The target, a FeoA domain protein from Actinomycetes, had the sequence: MSTTTTEPTPLSLLRRGQRGRVTAVTEERGSQLARRLVDLGLEPGREVLVGRRAPLGDPTTYTVADYCLSLRRREAALVMVEVLA

The starting design, a 92-residue minibinder, had the sequence: NNFDYKKFFKEFSEKFIKESLKKGIEPWDIAIGLIQEVSKILAGISPDAKLMIVFNKPPEPPTAFKVNVDIDYDKNGKPTIVIIYILFYKIQ

This is the structural model for those sequences.
Amino acid sequence: MSTTTTEPTPLSLLRRGQRGRVTAVTEERGSQLARRLVDLGLEPGREVLVGRRAPLGDPTTYTVADYCLSLRRREAALVMVEVLA
Amino acid sequence: NNFDYKKFFKEFSEKFIKESLKKGIEPWDIAIGLIQEVSKILAGISPDAKLMIVFNKPPEPPTAFKVNVDIDYDKNGKPTIVIIYILFYKIQ
Repeated sequence: MSTTTTEPTPLSLLRRGQRGRVTAVTEERGSQLARRLVDLGLEPGREVLVGRRAPLGDPTTYTVADYCLSLRRREAALVMVEVLA
Repeated sequence: NNFDYKKFFKEFSEKFIKESLKKGIEPWDIAIGLIQEVSKILAGISPDAKLMIVFNKPPEPPTAFKVNVDIDYDKNGKPTIVIIYILFYKIQ
């Protein structure tokens, strides 16, 4: 059984071990950055698992498909997700 | 005459990863350390630049790697987006 939140949440706010499904990448900080994040696999429908983060809470590593993506909070905040668990 | 940021960050990353692998540091921690060091460098060059590191998690501890760097620039030739791709693997 899975629990799904319908309210979009910035990826940066998820905790280690949580999973999210990408709903959008915001273009507030520029369409080129949003396009790059989508090209790296952060496209609508993609599941992302929150992994390790540095001792000070930034950066965080995410598992996407069969690879990992290290992002600072400022980049991760642009990815909106539906929290899955 | 513009500075070759791709070559600089590629060589920096290669040195950092090579030393990290010698110490037995695993890919997750290597990526975290690298983003921290590159962030410090970017703060002195283009403080608003975005930084992303993409890497695989091999099934066995890696002994080798390949690095590729991709960079977008503003009109003044300063980095705006830096992406570092790392392929970790083991030579048998």

The site combined a target strand, Y67 to L71, with the surfaces on either side. The binder's first strand paired with it through the backbones of target C68 and S70. On one side, the binder's second helix lay against target R52, P59 and T61. On the other, its sheet covered a target helix bearing Q32, L33, R36, L37 and L40. All structures and effects on binding described here came from computation rather than experiment. Each candidate carried one replacement in the binder and was compared with the incumbent, the best design up to that point.

The first candidate, V54→I in the first strand, left the modelled interface about as good as that of the starting design. Valine rested against target L40 and Y67, and isoleucine kept both while also reaching L69. The extra hydrophobic contact brought no evident advantage, so valine stayed.

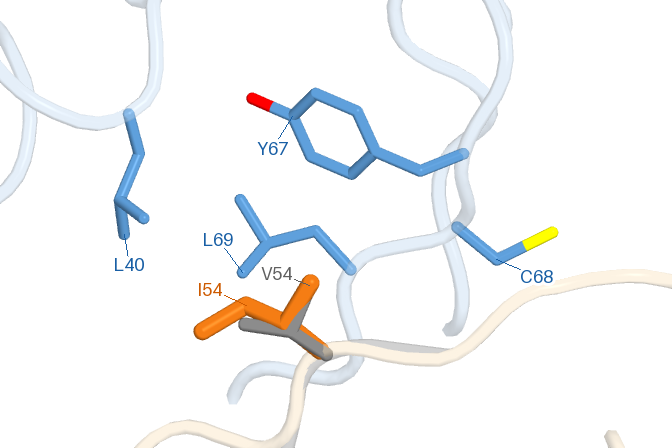
V54→I beside target L40, Y67, C68 and L69, with the old side chain in gray, the new one in orange and target residues in blue. In every panel, a dashed line is a polar contact in that particular model; the text follows the consensus of the predictions, so the two can differ.

In the second strand, D72→N had an essentially neutral predicted effect. Aspartate formed a salt bridge with target R36 and a hydrogen bond with Q32. The uncharged asparagine still touched Q32 and hydrogen-bonded to R36, which suggested that a negative charge was dispensable here.

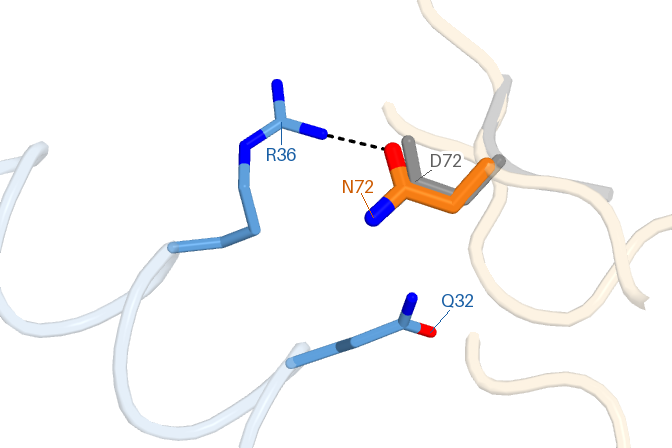
D72→N with target Q32 and R36.

With W28→E, in the second helix, the modelled interface improved greatly. Tryptophan had lain against target G51, R52 and T61. Glutamate stayed in contact with R52 and T61, adding a salt bridge to the arginine and hydrogen bonds to its backbone and to T61. Nearby, binder A31 gained a backbone hydrogen bond to target S70, and binder I32 settled against R52 and T61. A smaller, polar side chain probably satisfied this patch better and let the helix sit closer. This candidate became the incumbent.

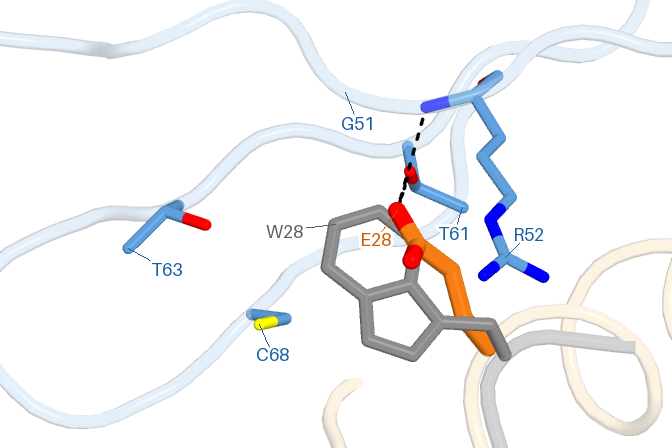
W28→E among target G51, R52, T61, T63 and C68.

A turn further along that helix, A31→G made little difference to the prediction and was not kept. The hydrogen bond to target S70 came from the binder's backbone and so survived removal of the methyl group, although binder F55 lost contact with target L69 and S70.

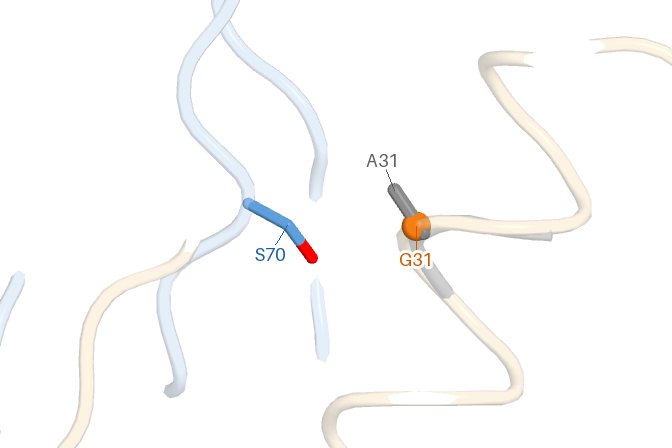
A31→G next to target S70.

The predicted effect of P47→R, in the loop before the first strand, was also neutral. The proline backbone had hydrogen-bonded to target R74, whereas arginine only grazed that residue. The bond apparently contributed little.

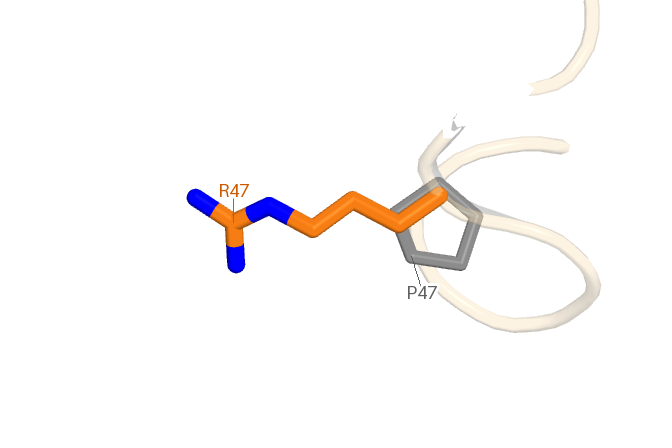
P47→R, with no target residue near enough to be drawn.

After I32→L in the second helix, the modelled interface neither improved nor deteriorated appreciably. Both isomers contacted target R52, P59 and T61, with leucine exchanging A54 for T60. Either branching pattern seemed able to cover this surface, and the incumbent kept isoleucine.

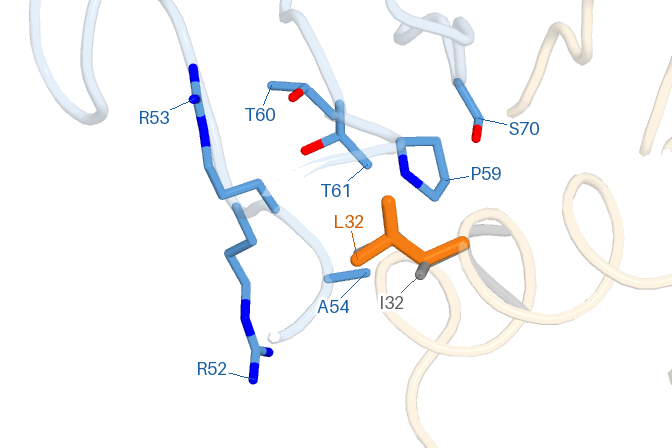
I32→L with target residues including R52, A54, P59, T60 and T61.

The second-strand replacement D72→W produced a candidate roughly level with the incumbent. Tryptophan leaned on target R36 in place of the aspartate's salt bridge, and the hydrogen bond to target Q32 disappeared. Binder D70 also lost its salt bridge to R36. Contact between the indole and the arginine may have compensated, or the polar interactions may have been worth little to begin with.

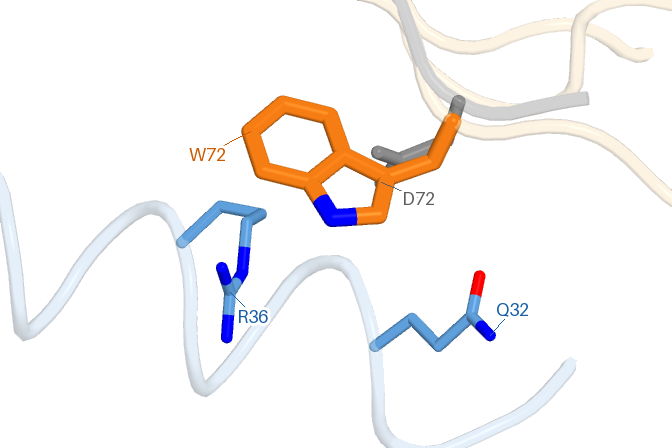
D72→W beside target Q32 and R36.

For D29→L, in the second helix, the predicted effect was negligible. Aspartate had formed a salt bridge with target R52, which leucine scarcely reached. Binder E26 and E28 also paired with that arginine, which may explain why this charge could be spared.

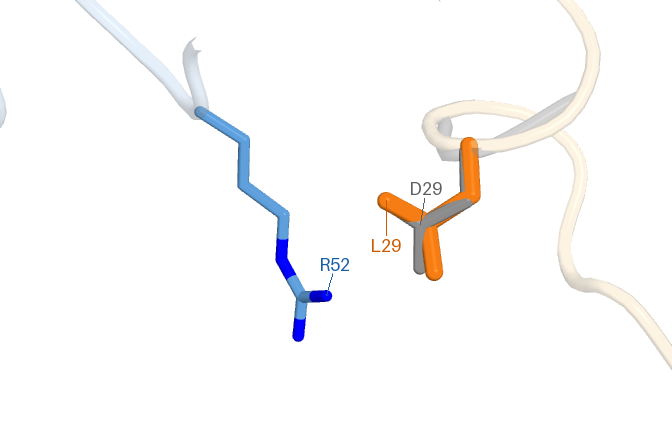
D29→L near target R52.

The next candidate carried E28→Y, and its modelled interface deteriorated. Tyrosine lay against target R52 and C68 but reproduced none of the glutamate's polar interactions with R52 and T61. The bond from binder A31 to target S70 was lost, as were the contacts of binder I32 with R52 and T61. Much of what had accompanied the removal of tryptophan was thus undone, suggesting that a large aromatic ring kept the helix from seating well. Glutamate was retained.

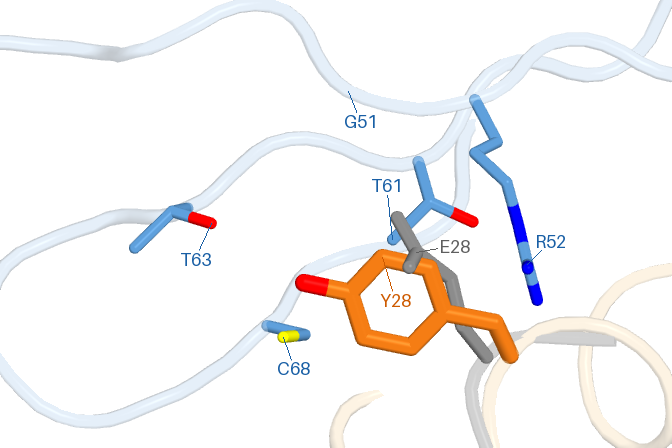
E28→Y with target G51, R52, T61, T63 and C68.

Also in the second helix, I35→H had a positive predicted effect. Histidine preserved the isoleucine's contacts with target P59, S70, L71 and R72, and added hydrogen bonds to the backbone and side chain of S70. Binder Q36 gained a hydrogen bond to the backbone of target D58, while binder A31, S39 and P47 lost theirs to target S70, R72 and R74, respectively. The imidazole plausibly suited this position because it could both fill the space and engage the serine. The new incumbent carried E28 and H35.

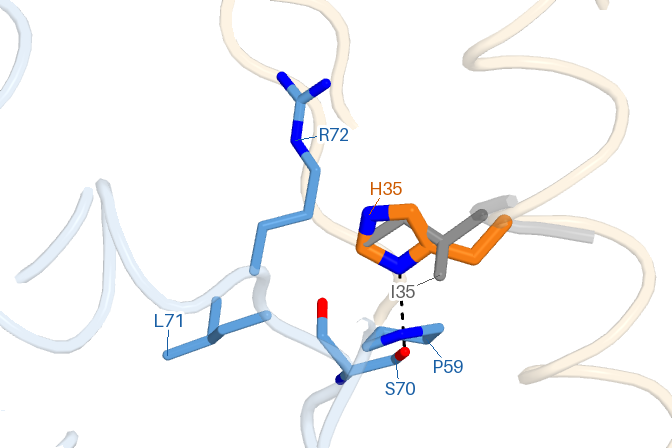
I35→H against target P59, S70, L71 and R72.

Relative to that design, M52→Q in the first strand was neutral in the prediction. Methionine had nestled among target L33, L37, L40 and L71. Glutamine kept only L40 and L71 but hydrogen-bonded to target E75, as did the backbone of binder L51. The polar gains may have offset the reduced hydrophobic contact, and methionine stayed.

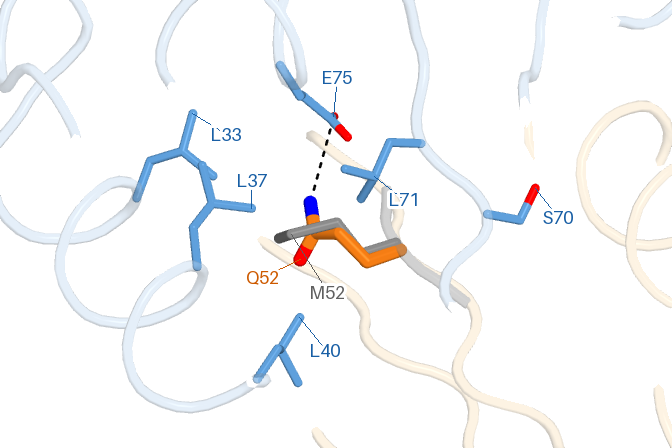
M52→Q amid target L33, L37, L40, S70, L71 and E75.

In the loop before the second helix, E26→L left the quality of the modelled interface about the same. The salt bridge to target R52 disappeared, and leucine found no lasting partner. As with binder D29, a single acidic group around this arginine appeared expendable.

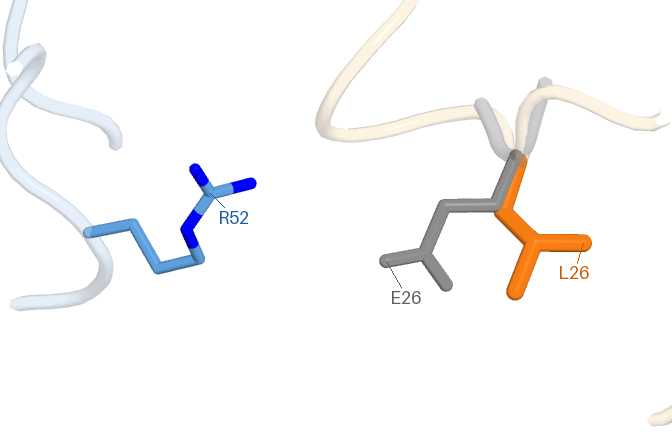
E26→L with target R52.

The predicted effect of I53→W, in the first strand, was negative, and the replacement was dropped. Both residues made the same backbone pairing with target S70, and tryptophan additionally pressed against that serine. The contacts did not explain the decline.

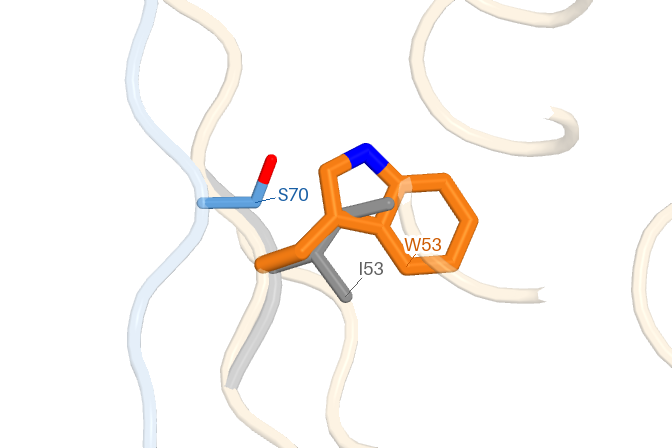
I53→W beside target S70.

At the adjacent position, M52→G caused the modelled interface to deteriorate. Glycine gave up the methionine's packing with target L33, L37, L40 and L71, and only brushed S70 and L71. New interactions, from binder K50 to the target's own E28 and from binder L51 to target E75, did not make up the difference. Since glutamine had been tolerated, the position probably needed a side chain long enough to reach the leucines, though not necessarily a wholly nonpolar one.

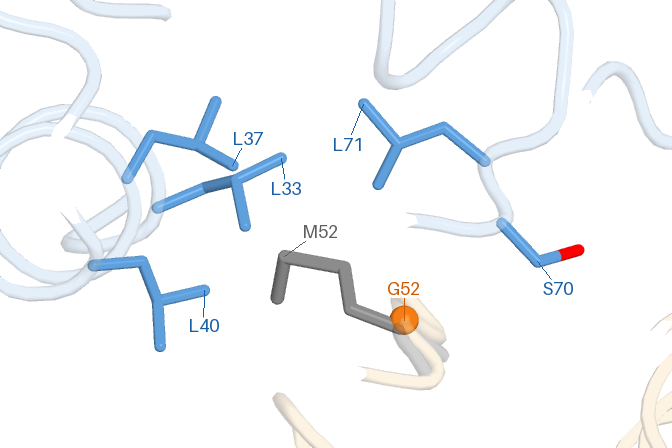
M52→G with target L33, L37, L40, S70 and L71.

Back in the second helix, E28→H had no appreciable predicted effect, so glutamate remained. Histidine touched target R52 and C68 and kept the hydrogen bond to T61, but lacked the salt bridge and backbone hydrogen bond to R52. Negative charge therefore seemed unnecessary. What glutamate and histidine shared, and tryptophan and tyrosine did not, was a moderate size and a hydrogen bond to T61.

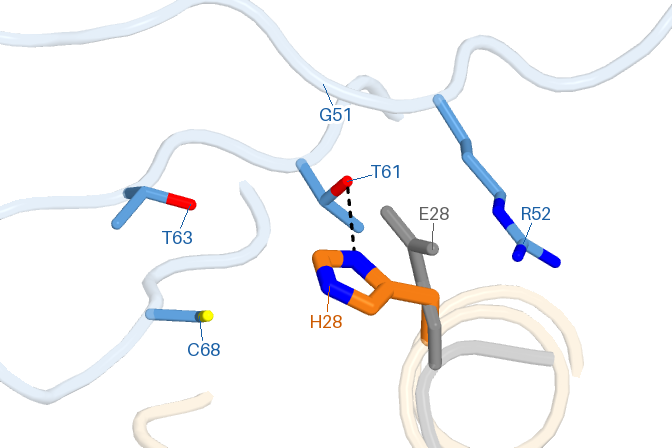
E28→H among target G51, R52, T61, T63 and C68.

With D72→L in the second strand, the modelled interface held level. Leucine rested on target Q32 and R36 without the aspartate's hydrogen bond or salt bridge. Acidic, amide, aromatic and aliphatic side chains had all performed similarly here, marking the position as permissive.

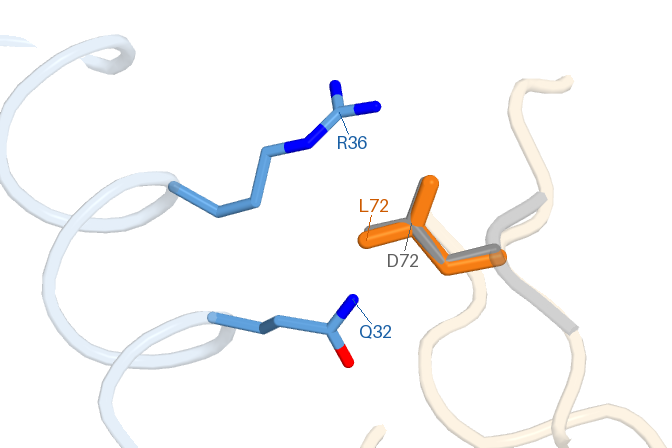
D72→L next to target Q32 and R36.

In the third strand, I83→A had a strongly negative predicted effect. Isoleucine had lain across target R36 and L40, whereas alanine maintained no contact with the target. Binder V54 also lost its hold on L40, binder I32 parted from target R52, and binder D72 no longer hydrogen-bonded to target Q32. Polar contacts gained by binder P47, K50 and L51 did not compensate. The isoleucine probably anchored the sheet to the target helix by covering L40 and the aliphatic part of R36.

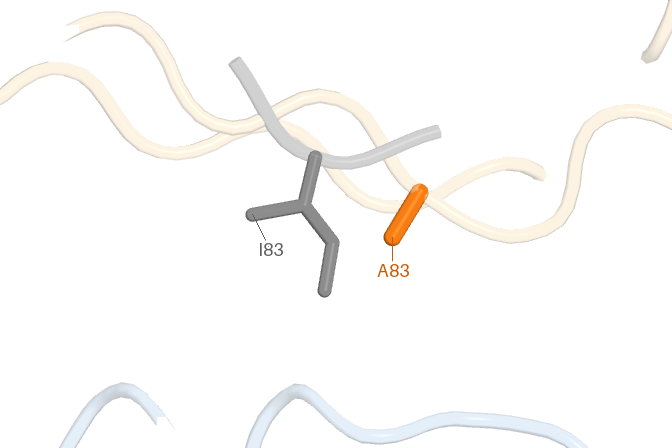
I83→A, with the old binder laid onto the new pose and no target residue close enough to be drawn.

The best design overall combined W28→E and I35→H, and its modelled interface was confidently predicted and greatly improved over the start. Its sequence was: NNFDYKKFFKEFSEKFIKESLKKGIEPEDIAIGLHQEVSKILAGISPDAKLMIVFNKPPEPPTAFKVNVDIDYDKNGKPTIVIIYILFYKIQ

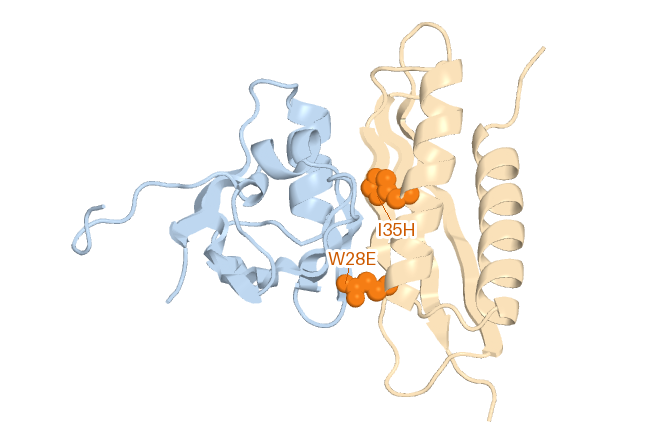
The final complex, with the target in pale blue, the binder in pale orange and the side chains changed by W28→E and I35→H as orange spheres.

Taken together, the predictions favored a binder that paired its first strand with the backbone of target C68 and S70 and supported that pairing on both sides. In the binder's second helix, they favored moderately sized side chains able to pack and hydrogen-bond at once: glutamate or histidine at position 28, directed at target T61, and histidine at position 35, directed at target S70. In the binder's sheet, they favored a substantial hydrophobic residue such as isoleucine at position 83, over target R36 and L40, and a long side chain, methionine or glutamine, at position 52, reaching target L40 and L71.

The individual salt bridges from binder positions 26, 29 and 72 could each be given up at little predicted cost, and conservative aliphatic replacements at 32 and 54 were tolerated. The choices that the predictions disfavored were tryptophan or tyrosine at 28, tryptophan at 53, and truncation of the side chains facing the target's leucines, at 52 and above all at 83.